The target is TsaE, a tRNA threonylcarbamoyladenosine biosynthesis protein from Legionellaceae.

Target sequence: MIHSENDKILNYDLPDEKSSVYFAQQLALCLFAPLIITFHGEIGAGKTTIIRAMLRSLGVESAIKSPTFSLVESYQCRVMDVHHFDLYRIHSEDELDYLGFRDYFTPQSICCIEWAEHAGKSLPAVDIRFKLSIKGAGRELHGTASSVAGKRILACLAGEQ

The site spans helices, strands and loops of the target. It offers nonpolar side chains, including L29, F32, L58, V79 and M80, alongside the charged R56, E61, R78 and R152. The binder is a 69-residue miniprotein that meets it with two helices.

Starting binder: QSAEQREILEILRPLKRALLPIIQRREARREAGEGGGSAEERRDRDELAIILVLIQMLKRRIAEIEAQQ

This is the structural model for those sequences.
């Protein structure tokens, strides 16, 4: 059941993988740089599935690599860059400094971050937080905006533009 | 909301509607295991790129208008 109480919060039911792909397609239609988006949920909750489908929707033709071991994979999508982070293996801010984490946050960048809690204070102000929860055979997605840009994205996802 | 902002939003809506079927056709071909070499896939790829650039330019213009207000 989709429910939006205001421009700051969005809820979706995702009963199967096709619905998650459809959400990712809708997200891709709404994106505008710069953005910092975090994705939360247990291992296997579908975070990577959504991000990969979003990248395909933005026109990425090459094999989309998992950033679990590389920590970041980057894609040039015409007028914007998309950086997919998986910080699961990060245990300290020193590791993030070595990665050059702060250098990815540019006016042309969309950063999609899995396991962002591992960034600690190195995480800049986030525009949108998505949380995926397992619900029966499917998933439930809860989105929260914390900036004007994030609110615009959630309004777009809700069909309000 | 300015008249220009309203006009841009009126353009964005049909552009998004045009873009979604292209994205979905490309996803369906990928799921079916089709290679990227068909004439239909090449046309969809080219149209997707153009429409995405147009959408991004129009969104940038809206952001500029809002910053002036």
């Amino acid at each position: 059941m989709i429910h939006s109480e205001n421009d700051k919060i969005l809820n979706y039911d995702l009963p199967d993988e096709k619905s998650s792909v459809y959400f990712a397609q809708q997200l891709a239609l709404c994106l505008f740089a710069p953005l910092i988006i975090t994705f939360h949920g247990e291992i296997g909750a579908g975070k990577t599935t959504i991000i990969r489908a979003m990248l395909r929707s933005l026109g990425v033709e090459s094999a989309i690599k998992s950033p679990t071991f590389s920590l970041v994979e980057s894609y040039q999508c015409r007028v914007m860059d998309v950086h997919h982070f998986d910080l699961y293996r990060i245990h300290s801010e020193d590791e993030l400094d070595y990665l050059g984490f702060r250098d990815y946050f540019t006016p042309q960048s969309i950063c999609c971050i899995e396991w962002a809690e591992h960034a600690g204070k190195s995480l800049p102000a986030v525009d949108i937080r998505f949380k995926l929860s397992i619900k029966g055979a499917g998933r439930e997605l809860h989105g929260t905006a914390s900036s004007v840009a994030g609110k615009r994205i959630l309004a777009c996802l809700a069909g309000e533009q | 909301q300015s008249a220009e902002q309203r006009e841009i939003l009126e353009i964005l809506r049909p552009l998004k509607r045009a873009l979604l079927p292209i994205i979905q056709r490309r996803e369906a071909r990928r799921e079916a295991g089709e290679g990227g070499g068909s004439a239909e896939e090449r046309r969809d790829r080219d149209e997707l790129a153009i429409i995405l650039v147009l959408i991004q330019m129009l969104k940038r213009r809206i952001a500029e208008i809002e910053a002036q207000q």

Every structure here is predicted, and every outcome comes from comparing computed interfaces, not from measurement. Each candidate makes one substitution in the baseline, the best design so far.

## Candidate 1: position 62

With I to L at position 62, the binder is predicted to bind more tightly. Neither isomer holds a steady target contact from this spot on helix 2, so the contacts do not explain the gain. L62 joins the baseline.

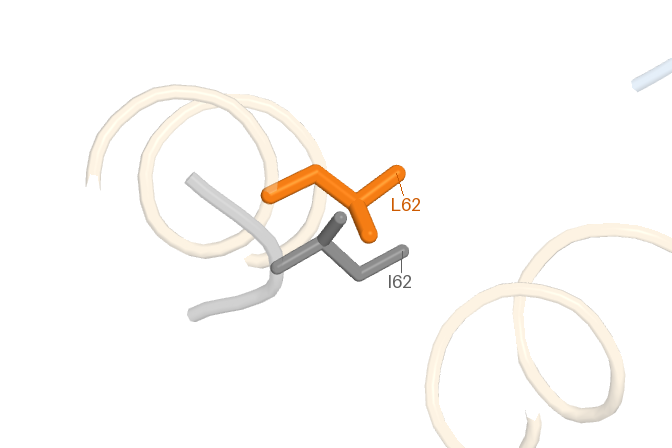
I to L at position 62, old side chain gray and new orange; target residues, blue in these close-ups, are too distant to appear. The close-ups each come from a single predicted structure, whose polar contacts are dashed; the text goes by what most predictions agree on, which may be fewer bonds.

## Candidate 2: position 19

Predicted affinity after L to A at position 19 is greatly improved. Both side chains rest against target L29 from helix 1. Elsewhere, binder Q56 gains a hydrogen bond to the backbone of target V79, and binder E66 packs against target R152. Leucine may be too bulky here, with alanine letting the binder settle closer. A19 is carried forward.

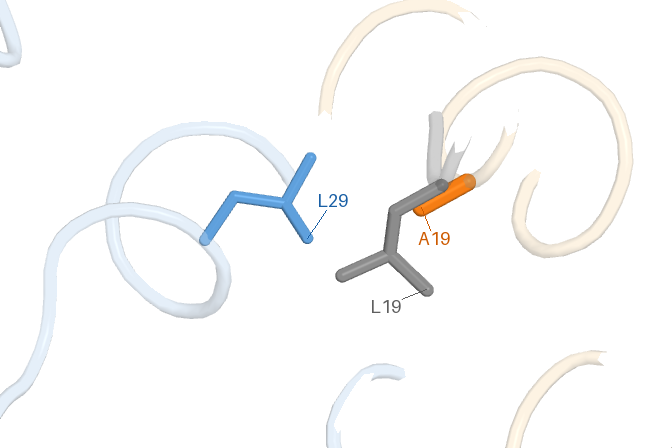
L to A at position 19, beside target L29.

## Candidate 3: position 9

The modelled affinity conferred by L to N at position 9 roughly equals the baseline's. Leucine on helix 1 lies against target Q161, which the polar asparagine only grazes. New contacts, including binder E66 against target V148, may compensate. L9 stays.

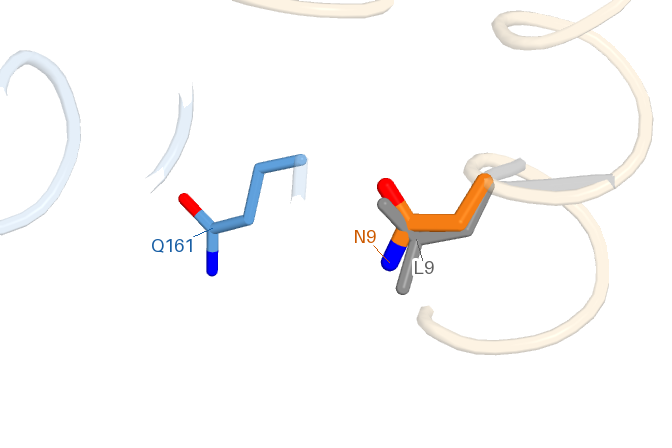
L to N at position 9, near target Q161.

## Candidate 4: position 31

E to Q at position 31 yields a binder predicted to match the baseline. Neither residue engages the target steadily from helix 1, which suggests that this negative charge matters little. E31 is retained.

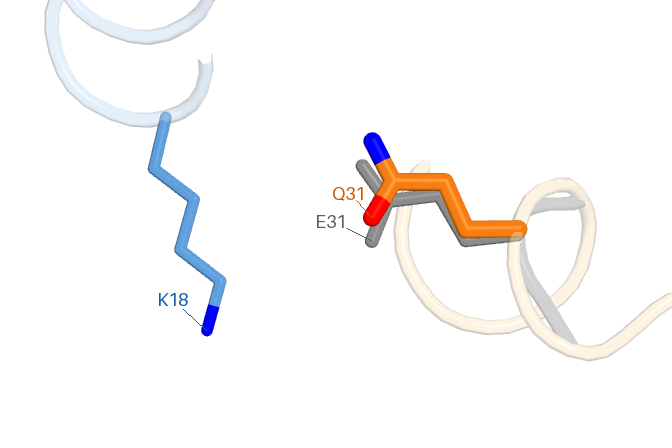
E to Q at position 31, with target K18.

## Candidate 5: position 59

With K to Q at position 59, the binder is expected to hold the target more tightly. Like lysine, glutamine packs from helix 2 against target C30 and F32, but it adds a hydrogen bond to the backbone of target L29. A neutral amide plausibly suits these nonpolar neighbours better than a charge does.

Binder L52 also reaches target R78, binder I55 meets target L29, and binder R60 hydrogen-bonds to the backbone of target P107. Q59 joins L62 and A19 in the baseline.

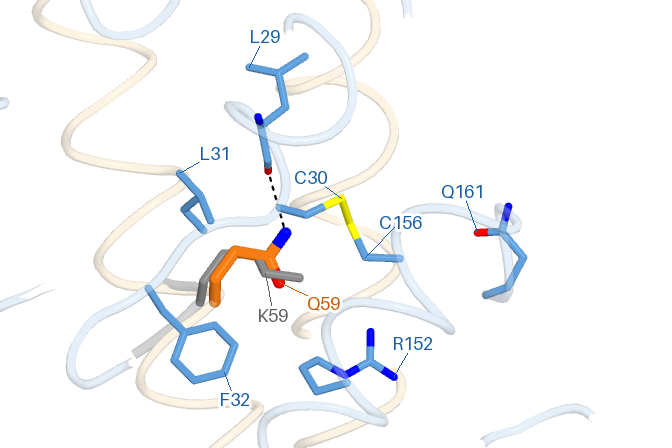
K to Q at position 59, with target residues including L29, C30 and F32.

## Candidate 6: position 56

Computed affinity after Q to E at position 56 is essentially unchanged. Glutamine on helix 2 touches target R78, V79 and M80 and hydrogen-bonds to the V79 backbone. Glutamate keeps M80 but shifts to target F32 and the A33 backbone, while binder Q59 loses its backbone bond. One arrangement seems to replace another of similar worth, and Q56 stays.

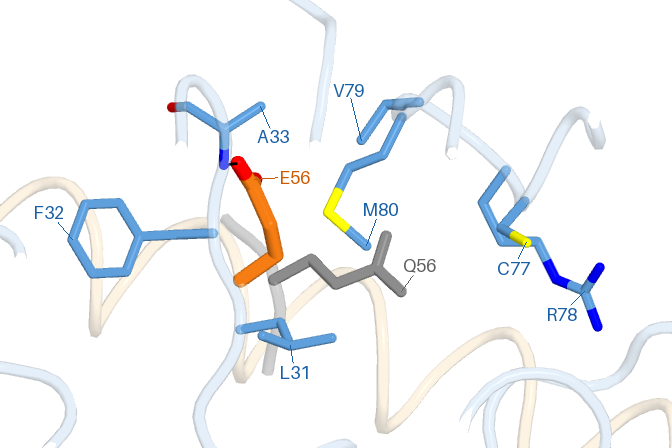
Q to E at position 56, with target F32, A33, R78, V79 and M80.

## Candidate 7: position 63

A to V at position 63 confers a predicted affinity level with the baseline's. Alanine on helix 2 touches target F32, and the larger valine also reaches target A149 and R152. However, binder L52 and Q56 let go of target R78, possibly cancelling the benefit. A63 is kept.

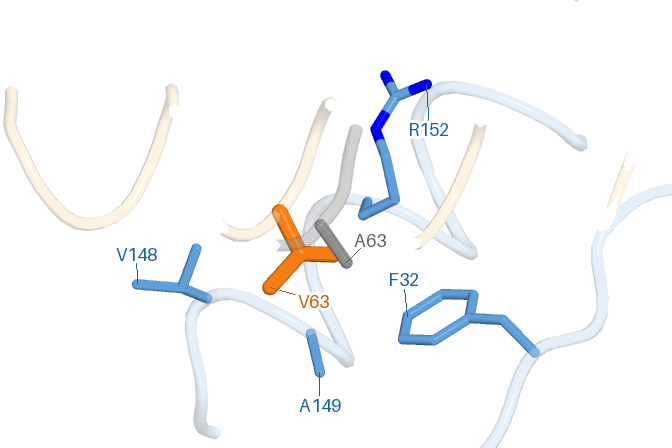
A to V at position 63, beside target F32, A149 and R152.

## Candidate 8: position 54

Applying L to E at position 54 yields equivalent predicted binding. Neither side chain has a steady target partner, which may be why helix 2 accepts a charge here, although binder R60 loses its bond to target P107. L54 remains.

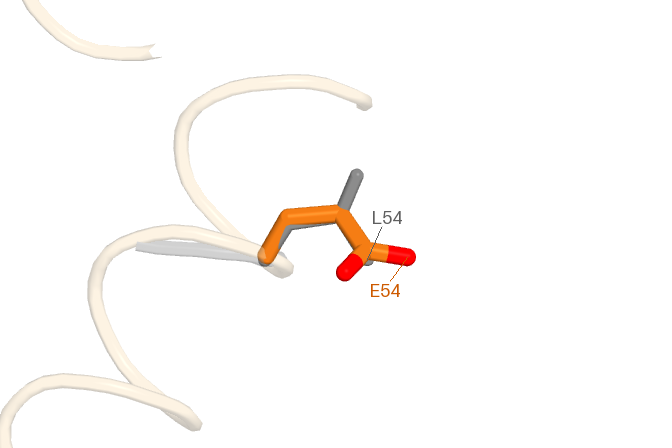
L to E at position 54, with no target residue near enough to draw.

## Candidate 9: position 49

With A to Y at position 49, the binder is predicted to bind much like the baseline. Both residues lean on target R78 from helix 2, and the large aromatic ring finds no further partner. A49 stays.

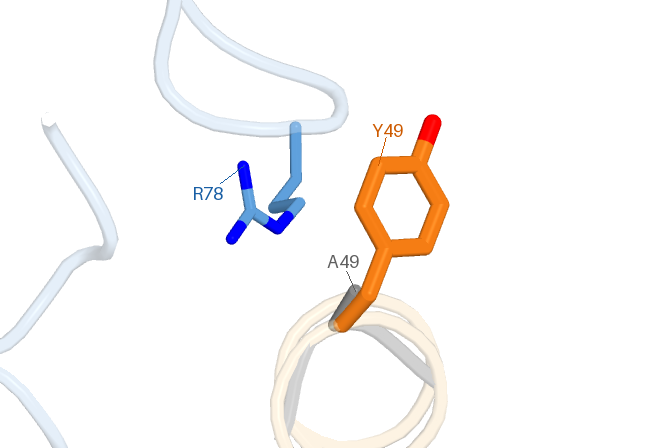
A to Y at position 49, beside target R78.

## Candidate 10: position 13

Modelled affinity after R to V at position 13 is about the same. Arginine on helix 1 only brushes target Q161, so valine, with no steady contact, probably gives up little. R13 is retained.

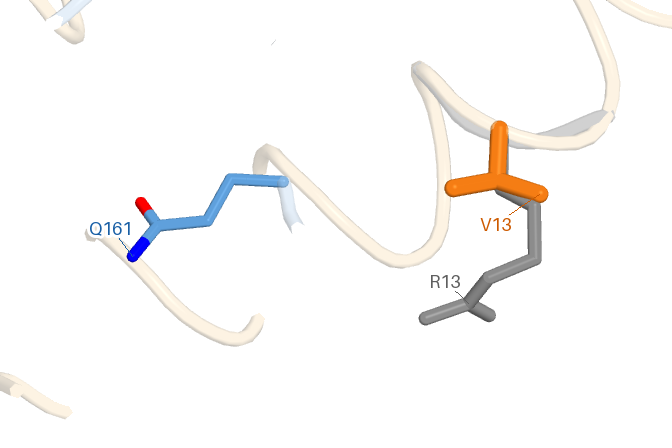
R to V at position 13, near target Q161.

## Candidate 11: position 45

The affinity expected from R to Y at position 45 matches the baseline's. Tyrosine on helix 2 preserves arginine's packing against target E61 but cannot form its salt bridge. A new hydrogen bond from binder R26 to the backbone of target R56 accompanies the change, though the bridge may simply contribute little. R45 stays.

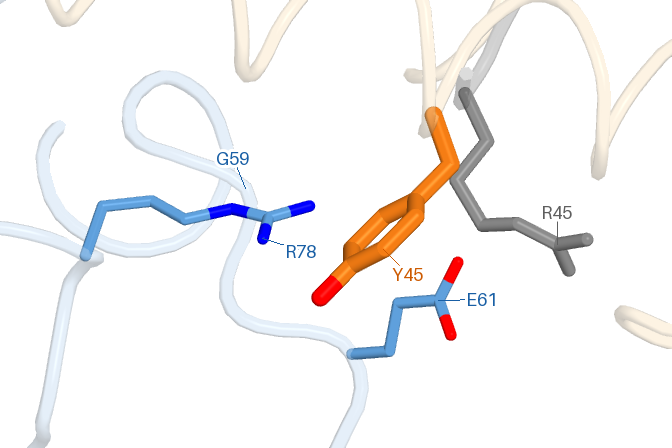
R to Y at position 45, with target G59, E61 and R78.

## Candidate 12: position 19

A to V at position 19 yields a binder computed to be on a par with the baseline. Valine contacts target L29, as alanine does. The position apparently has room for a short branched side chain, while leucine's extra reach fits less well. A19 is kept.

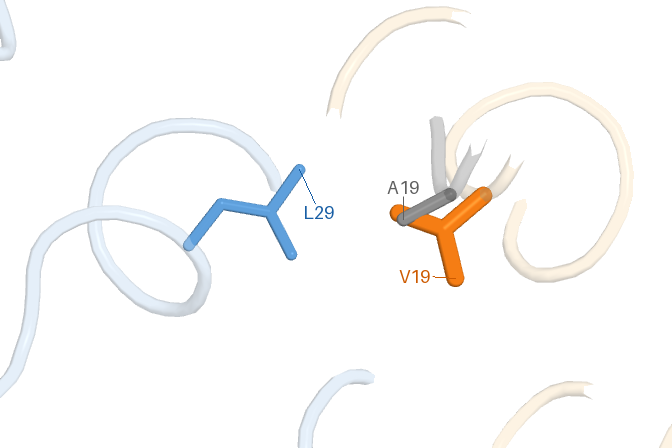
A to V at position 19, beside target L29.

## Candidate 13: position 56

With Q to I at position 56, predicted binding resembles the baseline's. Isoleucine still packs against target R78 and M80, but its nonpolar side chain cannot hydrogen-bond to the target V79 backbone. That bond therefore appears dispensable. Q56 remains.

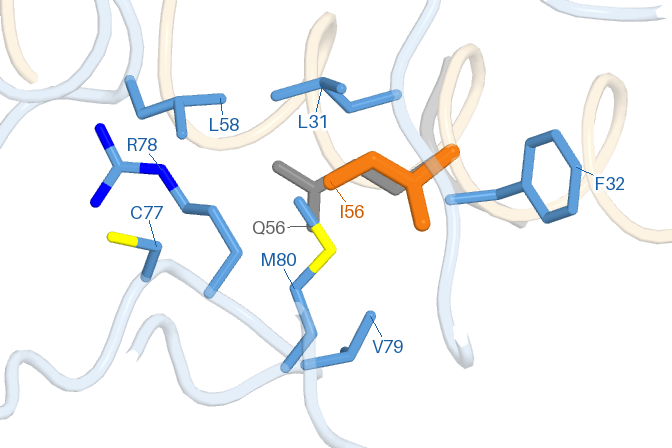
Q to I at position 56, with target residues including R78, V79 and M80.

## Candidate 14: position 66

Expected affinity after E to Q at position 66 holds steady. Glutamate, late in helix 2, packs against target R152 and forms a salt bridge with it, whereas neutral glutamine only skims target V148, R152 and Q161. The contacts do not show why this loss is tolerated. E66 stays.

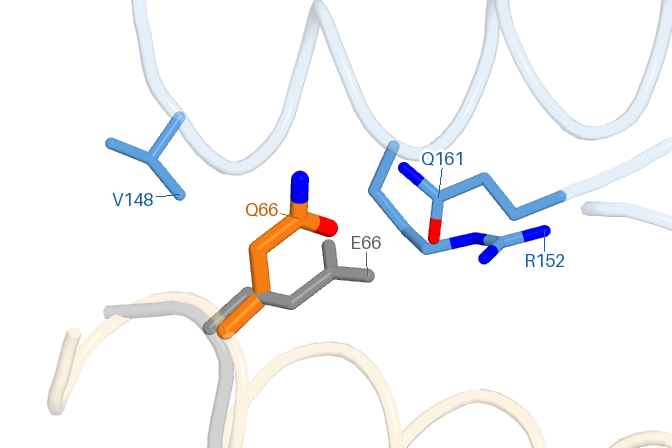
E to Q at position 66, near target V148, R152 and Q161.

## Candidate 15: position 53

The computed affinity conferred by V to N at position 53 is close to the baseline's. Valine on helix 2 sits against target R78 and V79, and the polar asparagine holds neither. New packing, of binder Q59 against target C156 and binder R60 against target F32, may offset this. V53 is retained.

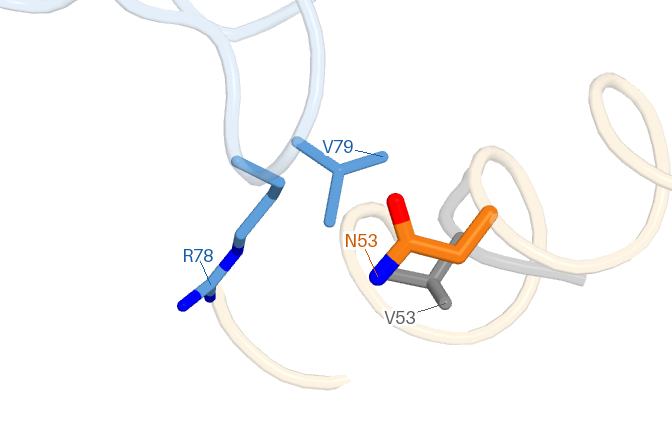
V to N at position 53, beside target R78 and V79.

## Candidate 16: position 13

R to S at position 13 yields a binder of similar predicted strength. The short serine drops arginine's glancing contact with target Q161, again suggesting that it is worth little. R13 stays.

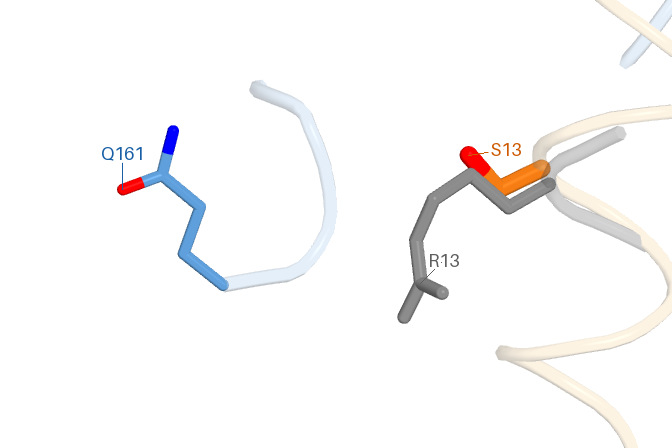
R to S at position 13, near target Q161.

## Candidate 17: position 13

With R to H at position 13, the binder is modelled to bind about as tightly as the baseline. The histidine ring makes fuller contact with target Q161, while binder Q56 loses target R78. Taken with valine and serine, this suggests a permissive position. R13 is kept.

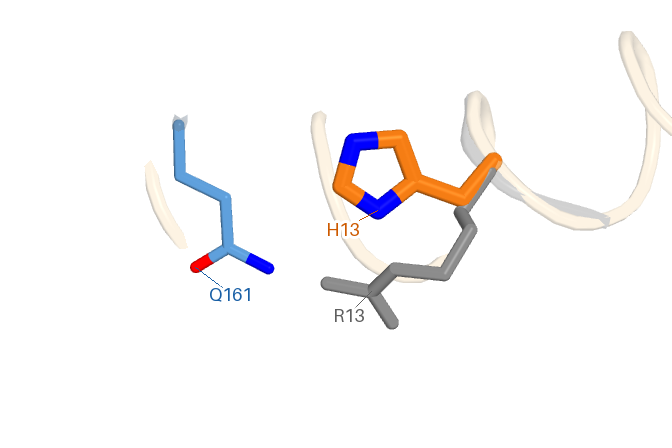
R to H at position 13, beside target Q161.

## Candidate 18: position 45

Predicted affinity after R to A at position 45 is effectively unchanged. Alanine scarcely reaches target E61, giving up both the packing and the salt bridge. Such bridges often earn little when water competes for the charges, which would fit the tyrosine result too. R45 remains.

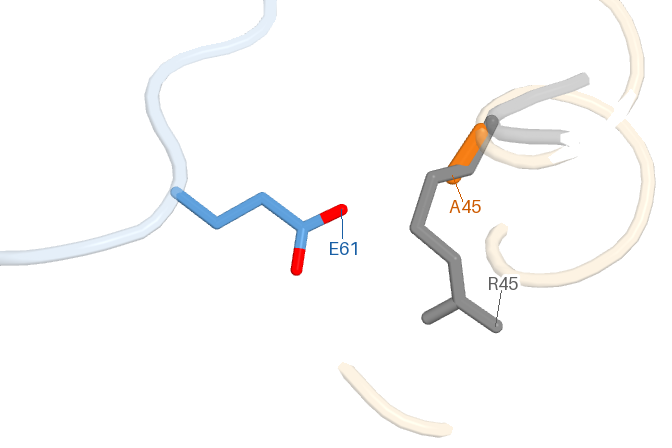
R to A at position 45, near target E61.

## Candidate 19: position 30

R to L at position 30 confers a modelled affinity comparable to the baseline's. Leucine on helix 1 keeps the packing against target R56 and removes a close pairing of positive charges. Binder R26 loses its salt bridge to target E61, however, perhaps offsetting that relief. R30 stays.

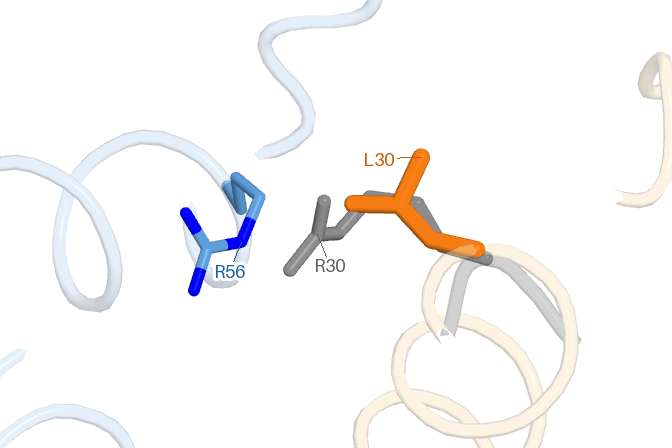
R to L at position 30, beside target R56.

## What the predictions favor

The best design is candidate 5, which combines I to L at position 62, L to A at position 19 and K to Q at position 59. It is predicted to bind far more tightly than the start.

Final binder: QSAEQREILEILRPLKRAALPIIQRREARREAGEGGGSAEERRDRDELAIILVLIQMLQRRLAEIEAQQ

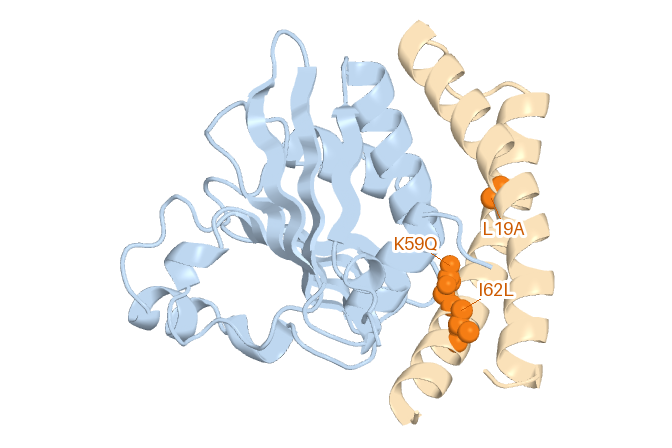
The final complex, with the target pale blue, the binder pale orange and the side chains that differ from the start as orange spheres.

The predictions favor a small nonpolar residue, alanine or valine, at binder position 19 against target L29. At position 59 they prefer glutamine, which can bond to the target backbone beside C30 and F32. At position 62 they prefer leucine, which rests against target R152 in the final complex, although that contact is absent when the gain first appears.

Around these positions, binder L20, I23 and I55 cover target L29, and binder L52 meets target L58 and R78. Binder Q24, R26 and E27 make polar contacts with target Q25, E61 and R56, respectively. None of these is varied, so their importance is inferred from structure alone. Binder position 56 accepts glutamine, glutamate or isoleucine, all of which pack against target M80, and the salt bridges from positions 45 and 66 can each be lost with little predicted effect.

The residues to avoid are leucine at position 19 above all, then lysine at 59 and isoleucine at 62. Extra bulk at 49 or 63 brings no predicted benefit, so a close fit around target L29 appears to count for more than simply enlarging side chains.